# Side-chain changes in a minibinder against FK506-binding protein 2

The target is FK506-binding protein 2 from Emericella nidulans.

Target sequence: ASLGVETTHGVECNRKTTKGDTVKMHYRGTLAEDGSQFDASYDRGTPFKFKLGAGRVIKGWDEGLLDMCVGEKRTLTIPPEYGYGDRGIGPIPGGATLIFQTELLEIEGVPKDEL

Starting binder sequence: GEEEEEEEEDEGFEPDEDDLKIYKPFEDFFKRGLEENLSWKEFRKRMSRMIKTGKMSSETRQYFIMLPPFIRRLYNLLLRKYRAQ

Computed backbone of the complex, before any changes:
């Protein structure tokens, strides 16, 4: 199956995410099969920070969060080959399709007047 | 080869300052895995069991779930260094 990327709240901006950006994201992750939540940054109150397009995160995130404006929200539908594969991880079973609701909060090192 | 680049990224893997902050919660888990000479596959299975049994902090759980390619590369880097000493 292919990676699903849906913009759920669009934002116009001058600076979109690209490979190598360090970004701060909020997210909520659920299993497509039963809607159960396996993790959410919102529950911790702290955005998740990572280097985009650099092989730090699952493939669905590295591909699905490019060209994104600060303040934009996306829902990613991530089949297992873009996620955790046949093996799964922790609470995520093997073969799982994942739904991530995401929100871009910041591109580190980019002043607000350049966004 | 076209299909093998993910496996051979370790040579060029150079953790930055932010990457090293992610390492800190894993320090004890990594040390035990290295001392037991666990492969990444074996280490990942152990960590998944620790998550299921609630024996992991929320922060460590989040990083392991959300950053598995990074954690794999870091573990494999350290495992190679450990074996080479």
């Amino acid at each position: 199956a292919s990676l699903g990327v849906e913009t759920t709240h669009g934002v116009e901006c001058n600076r979109k995410t690209t490979k190598g950006d360090t970004v701060k994201m909020h997210y909520r992750g659920t299993l497509a099969e039963d809607g159960s939540q396996f993790d959410a940054s919102y529950d911790r109150g702290t955005p998740f920070k990572f280097k985009l397009g650099a092989g730090r995160v699952i493939k669905g995130w590295d591909e699905g969060l490019l060209d994104m404006c600060v303040g934009e929200k996306r829902t990613l539908t991530i089949p297992p080959e873009y996620g955790y594969g046949d093996r799964g991880i922790g609470p995520i079973p093997g073969g799982a399709t994942l739904i991530f609701q995401t929100e871009l909060l910041e591109i580190e090192g980019v002043p607000k007047d350049e966004l | 080869g076209e299909e093998e680049e993910e496996e051979e990224e370790d040579e060029g893997f150079e953790p930055d300052e932010d990457d090293l902050k992610i390492y800190k919660p894993f320090e004890d888990f990594f040390k035990r895995g290295l001392e037991e000479n666990l492969s990444w596959k074996e280490f990942r299975k152990r960590m998944s069991r620790m998550i299921k049994t609630g024996k992991m902090s929320s922060e460590t759980r989040q990083y392991f779930i959300m950053l598995p390619p990074f954690i794999r590369r870091l573990y494999n880097l350290l495992l190679r260094k450990y074996r080479a000493q």

All complexes described here are computed models, and the binding outcomes drawn from them are predictions, not measurements.

## Helix 4 and its surroundings

Variant 1 introduces D18Y, I51V, R61Y and Q62Y into the starting design, the initial reference. It comes out far behind in the prediction. In helix 4, Tyr61 keeps the hydrogen bond to the target's Phe38 backbone but cannot replace arginine's salt bridge to Asp39. Tyr62 lies against target Arg44 and Phe48, without glutamine's hydrogen bonds to Tyr27 and Arg44. The shorter Val51 loses its contact with target Gly90, while Tyr18 gains a hydrogen bond to the target's Lys49 backbone. The lost polar pairings are a plausible cause, although no change is isolated.

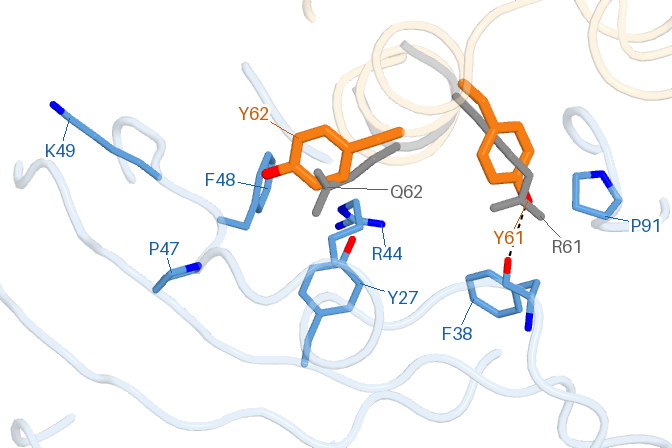
Q62Y and R61Y, with old side chains in gray, new ones in orange and target residues, including Tyr27, Phe38, Arg44 and Phe48, in blue. Only one of the repeated predictions is pictured each time, with dashes for its possible hydrogen bonds; the description keeps to bonds found in a majority of the models.

Variant 2 carries F70L alone. Predicted binding is greatly improved, and this design becomes the reference. Both side chains rest against target Arg56 from helix 4, and binder Tyr63 loses its contact with target Phe48, so the contacts do not explain the gain. Possibly the smaller, branched leucine fits beside Arg56 more easily than a rigid ring.

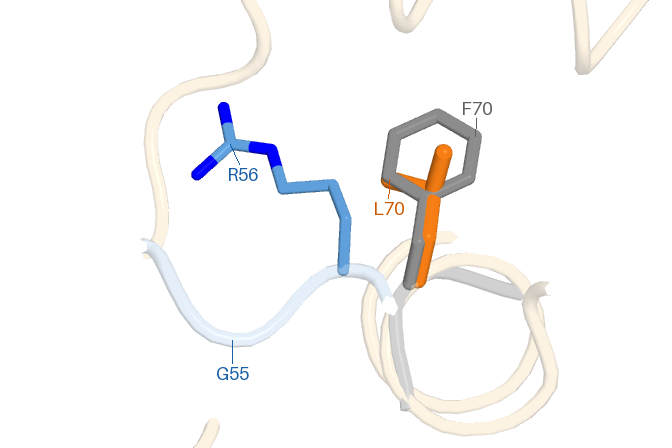
F70L beside target Gly55 and Arg56.

Variant 3 combines E9M, F30L, K41N and Y63D. The calculation disfavors it, and the reference stands. Positions 9 and 30 have no stable target contact before or after, Asn41 newly meets target Arg87, and Asp63 grazes target Phe48. Binder Glu59 gains a salt bridge to target Arg44, while binder Asp16 loses one to Arg56. These exchanges point to no single cause.

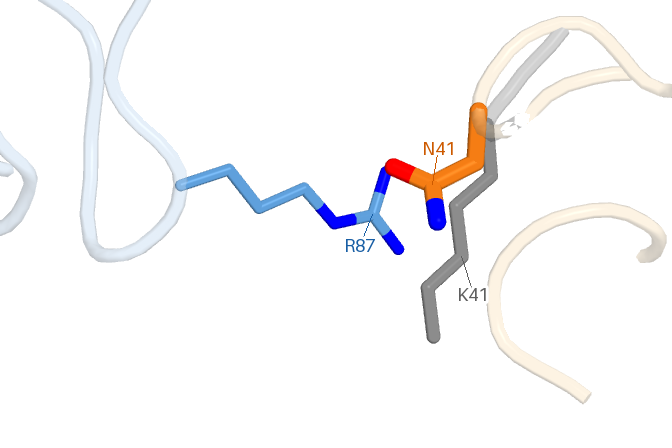
K41N with target Arg87.

Variant 4, with E11K, N37D, K52R and R73L, leaves predicted binding essentially unchanged and is not retained. Arg52 hydrogen-bonds to the backbone of target Gly90, which lysine only brushes. Leu73, like the arginine it replaces, makes marginal contact with target Gly55, and loop positions 11 and 37 stay off the interface. Loss of the salt bridge from binder Asp16 to target Arg56 may offset the new bond.

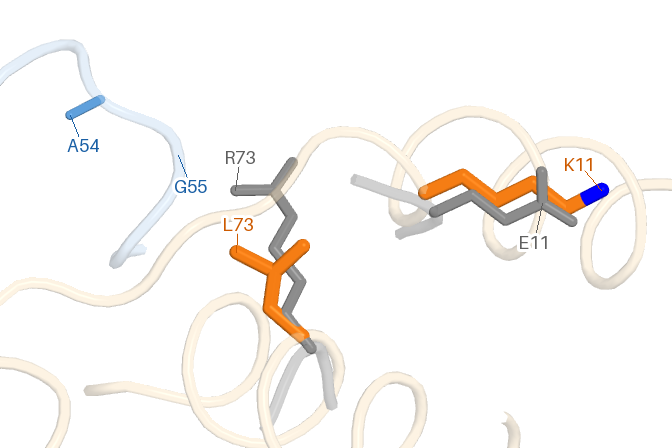
R73L and E11K, shown with target Ala54 and Gly55.

## Helix 3 and the target loop from Arg87 to Gly90

Variant 5 makes the single change K41N. It is about level with the reference in the prediction and is set aside. Lys41 has no lasting target contact, whereas the asparagine amide hydrogen-bonds to target Arg87. Binder Arg44 and Ser48 also add contacts along this loop, so a better-connected model need not mean better predicted binding.

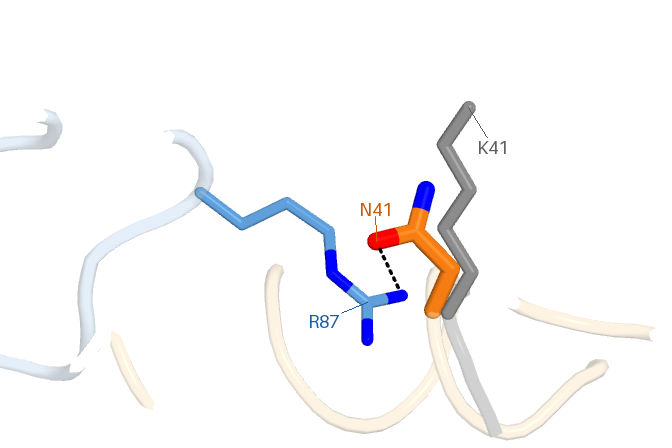
The K41N change next to target Arg87.

Variant 6 contains D10L, K52R and Y63N. The predicted effect is neutral, and the reference is kept. Arg52 again bonds to the target's Gly90 backbone, Asn63 skims target Phe48, and position 10 remains out of contact. Meanwhile, binder Glu2 loses its salt bridge to target Arg87, and binder Ile65 its contact with Phe38. Gains and losses may cancel.

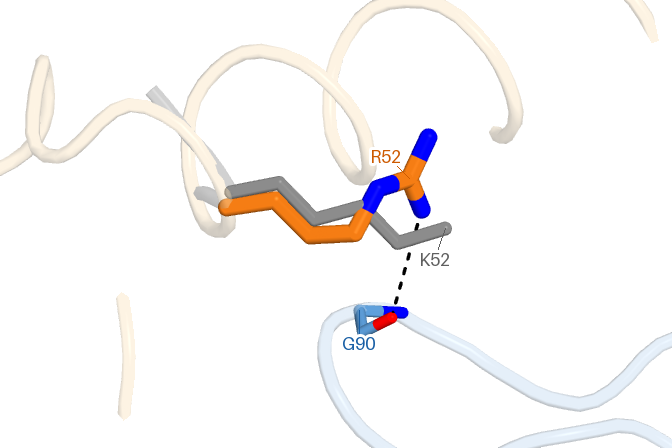
K52R with target Gly90.

Variant 7 carries only T53R, and the calculation shows no clear preference, so it is not adopted. Neither threonine nor arginine at this helix 3 position engages the target consistently, which probably explains the tolerance. A new hydrogen bond from the binder's Ser58 backbone to target Arg44 brings no evident benefit.

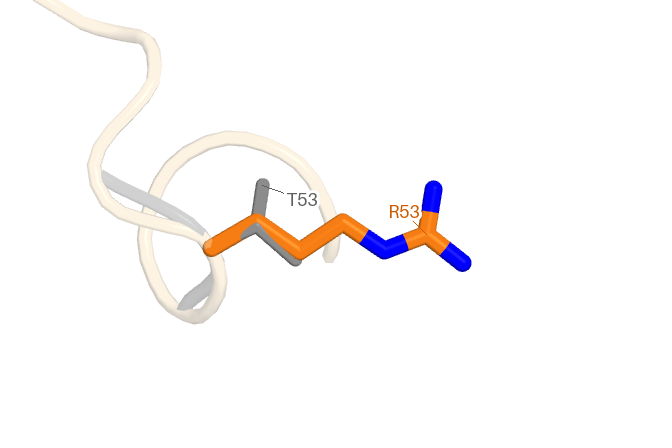
T53R, with no target residue near enough to be drawn.

Variant 8 brings together G1S, E35G and K41N. It comes out slightly ahead in the prediction, and all three changes pass into the reference. Positions 1 and 35 lack stable target contacts, and Asn41 only just reaches target Arg87. Elsewhere, binder Phe13 settles against target Arg56, and binder Arg44 bonds to the Arg87 backbone. Because K41N alone is neutral, the small gain may be an indirect effect of the other changes or of the combination.

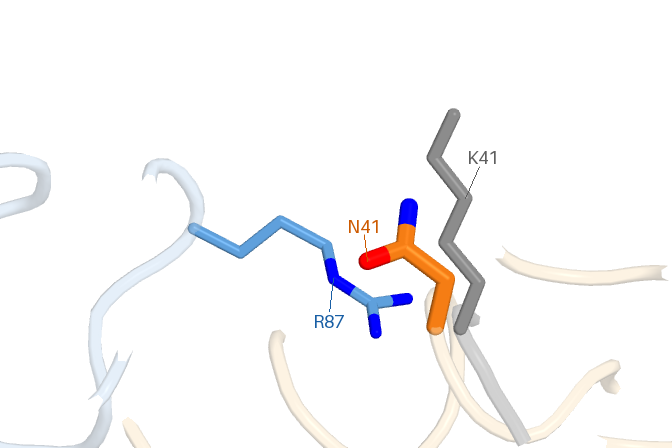
Binder change K41N and target Arg87.

## The aromatic pocket and its rim

Variant 9 introduces L67Q in helix 4. Predicted binding is slightly reduced, so leucine stays. Leu67 lies against target Phe48 and Arg56; glutamine preserves the Phe48 contact and hydrogen-bonds to the Arg56 backbone. However, binder Pro69 loses contact with Arg56, and binder Arg44 and Phe64 with target Ile89. The new bond may not quite repay this looser packing.

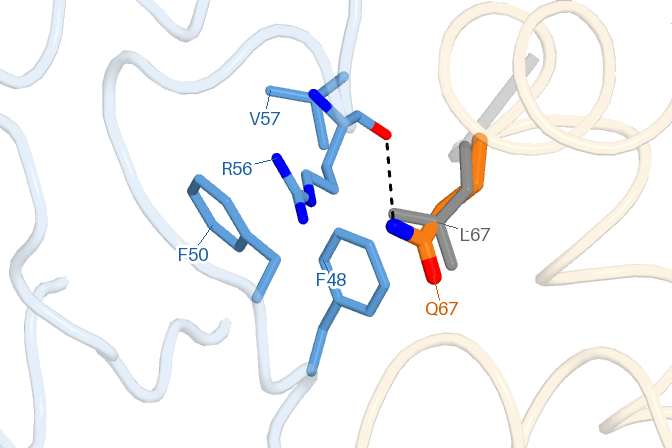
L67Q among target Phe48, Phe50, Arg56 and Val57.

Variant 10 comprises E8K, K52R, T53R and P68A. It is slightly favored by the calculation and becomes the reference. Ala68 retains proline's contact with target Tyr84 but not with Ile89, Arg52 bonds to the target's Gly90 backbone, and positions 8 and 53 remain off the interface. K52R and T53R appear in earlier neutral variants, which hints at a role for E8K or P68A. Alanine generally suits a helix better than proline, but its contribution is not isolated.

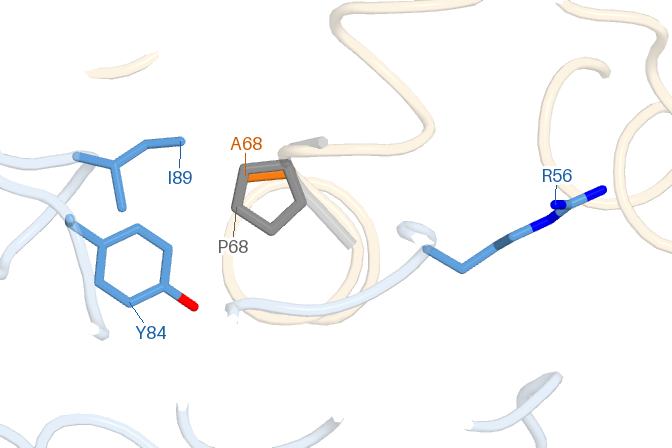
P68A with target Arg56, Tyr84 and Ile89.

Variant 11 carries F13D, E14Q, R44Q and L67W. The predicted effect is negative, and the changes are dropped. Binder Gln44 lacks arginine's hydrogen bonds to the backbone of target Arg87 and Gly88. Asp13 trades packing against target Arg56 for a salt bridge to Lys51, the Gln14 backbone bonds to target Arg56, and bulky Trp67 extends its contacts to target Lys49 and Phe50. Binder Glu6 and Asp16 lose their salt bridges to Arg87 and Arg56. Poorer pairing around these target arginines may outweigh the added contact.

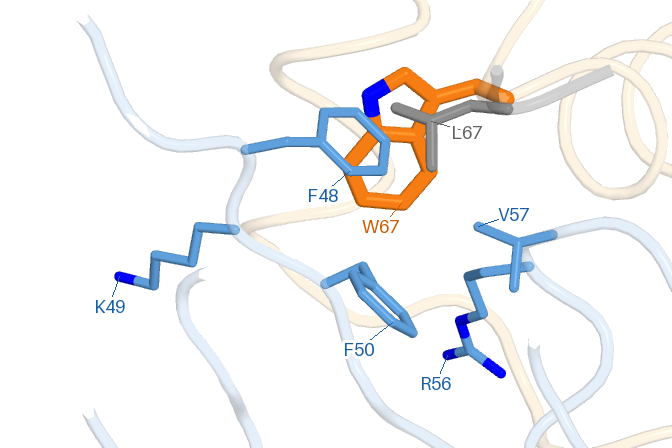
L67W with target Phe48, Lys49, Phe50, Arg56 and Val57.

With F13E, R61Y, I65L and R73Y, variant 12 falls far behind in the prediction, leaving the reference in place. Tyr61 again forfeits the salt bridge to target Asp39. Leu65 keeps its backbone bond to target Tyr84, but the differently branched side chain meets Asp39 and Ile92 instead of Phe38 and Pro91. Tyr73 loses the bond to the target's Gly55 backbone, while Glu13 finds new partners in target Lys19 and Ala54. R61Y is shared with variant 1, which suggests, without proving, that the charge pair with Asp39 matters.

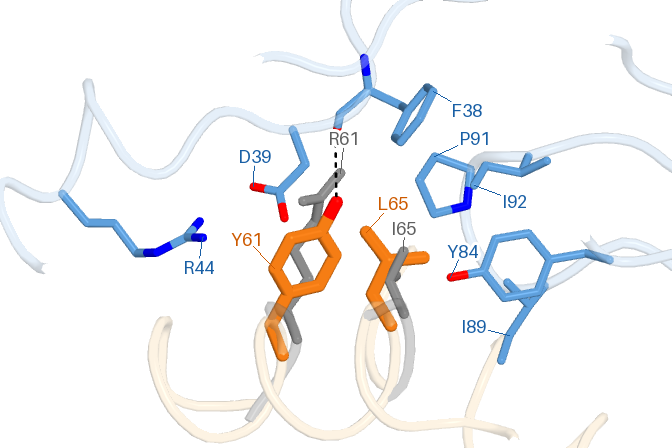
I65L and R61Y amid target residues including Phe38, Asp39, Tyr84, Pro91 and Ile92.

## The flanks and outer surface

Variant 13 consists of D10T, E11K and R32K. Predicted binding is about the same, and none is carried forward. These positions make no persistent target contact with either side chain. Target Arg87 exchanges its salt bridges with binder Glu2 and Glu6 for one with Glu5, suggesting that the acidic residues of helix 1 can substitute for one another.

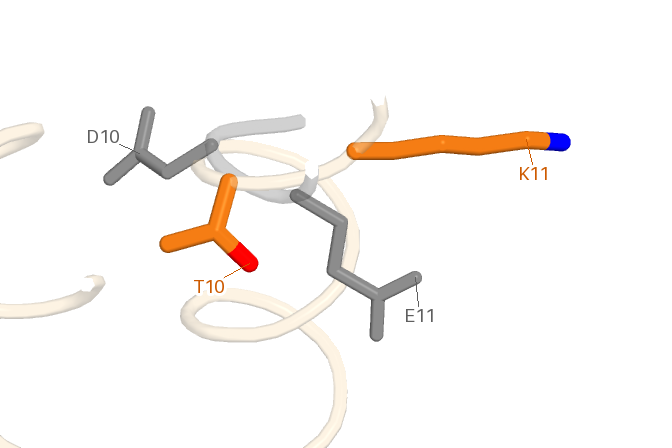
D10T and E11K, with no target residue within drawing distance.

Variant 14 makes the lone change R44M in binder helix 3. The calculation neither favors nor disfavors it, and arginine is retained. Methionine still lies along target Arg87 and Ile89, but gives up the hydrogen bonds to the Arg87 and Gly88 backbone. It also removes a positive charge close to Arg87. Relief of that repulsion may balance the lost bonds, or packing may be this position's main job.

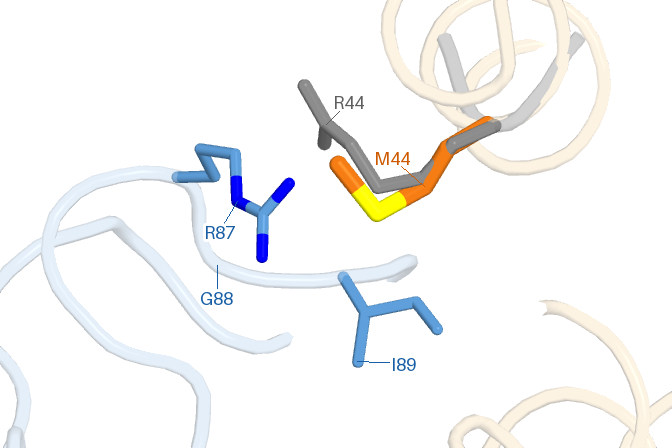
R44M beside target Arg87, Gly88 and Ile89.

Variant 15 combines E6Q, K55E, L67N and R73L. It comes out roughly even in the prediction and does not replace the reference. Gln6 loses the salt bridge to target Arg87, Leu73 loses the bond to the target's Gly55 backbone, and position 55 stays out of contact. Asn67, like glutamine earlier, touches target Phe48 and bonds to the Arg56 backbone. A polar residue is thus tolerated here in this combination, and the lost interactions appear dispensable or compensated.

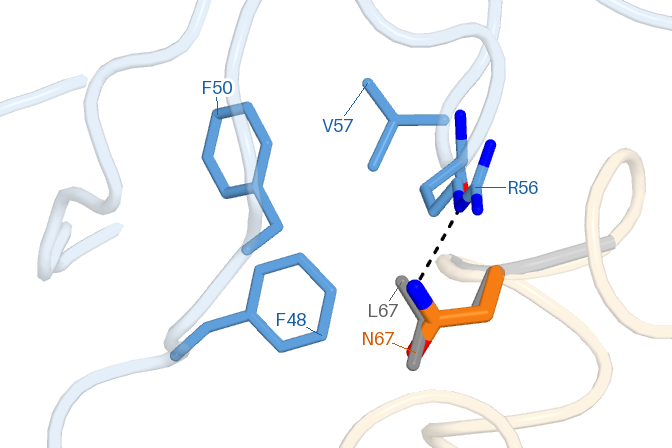
L67N with target Phe48, Phe50, Arg56 and Val57.

Variant 16 introduces G12K, F29Y, L34A and M50K. Predicted binding is effectively unchanged, and the reference stands. None of the old or new side chains holds a contact with the target, which probably accounts for the result. Target Arg87 loses binder Glu2 but gains packing from binder Asn41.

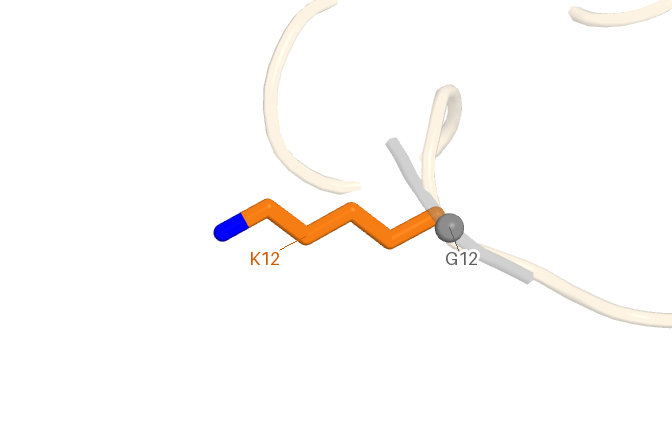
G12K, with no target residue close enough to appear.

## The interface as a whole

The best design is variant 10, which carries G1S, E8K, E35G, K41N, K52R, T53R, P68A and F70L. Its interface is modeled with confidence, and its predicted binding is far better than that of the starting design, with F70L the largest step.

Final binder sequence: SEEEEEEKEDEGFEPDEDDLKIYKPFEDFFKRGLGENLSWNEFRKRMSRMIRRGKMSSETRQYFIMLAPLIRRLYNLLLRKYRAQ

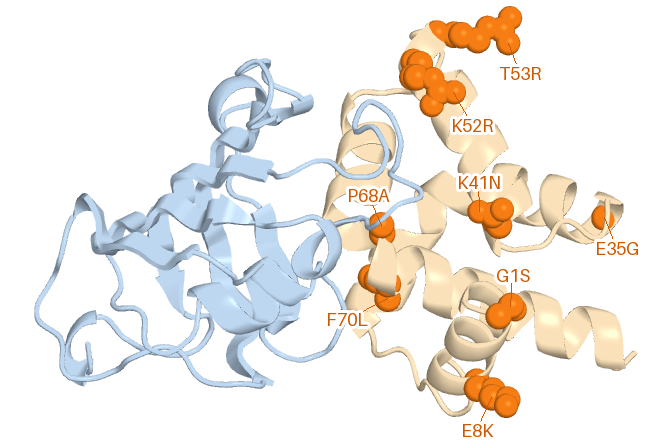
The final complex, with the target in pale blue, the binder in pale orange and side chains that differ from the start as orange spheres.

The predictions favor a binder whose helix 4 presents nonpolar side chains to the target's aromatic pocket. Met66, never varied here, sits among target Tyr27, Phe48, Trp61 and Phe100, supported by binder Phe64, Ile65, Leu67, a small residue at 68 and Pro69. The clearest preference is for leucine over phenylalanine at 70, against target Arg56. At the pocket's edge, the favored designs keep Arg61 paired with target Asp39, and Gln62 bonded to target Tyr27 and Arg44.

On the flanks, these designs offer acidic side chains to the target's arginines: Asp16 and Asp19 to Arg56, and helix 1 glutamates to Arg87. Helix 3 follows the target loop from Arg87 to Gly90, with a long side chain, arginine or methionine, at binder position 44.

The calculation mildly disfavors glutamine at 67. It also argues against tyrosine at 61 or 62, leucine at 65 and tryptophan at 67, although that evidence comes only from combined changes. Extra peripheral hydrogen bonds and changes away from the interface generally do little for predicted binding.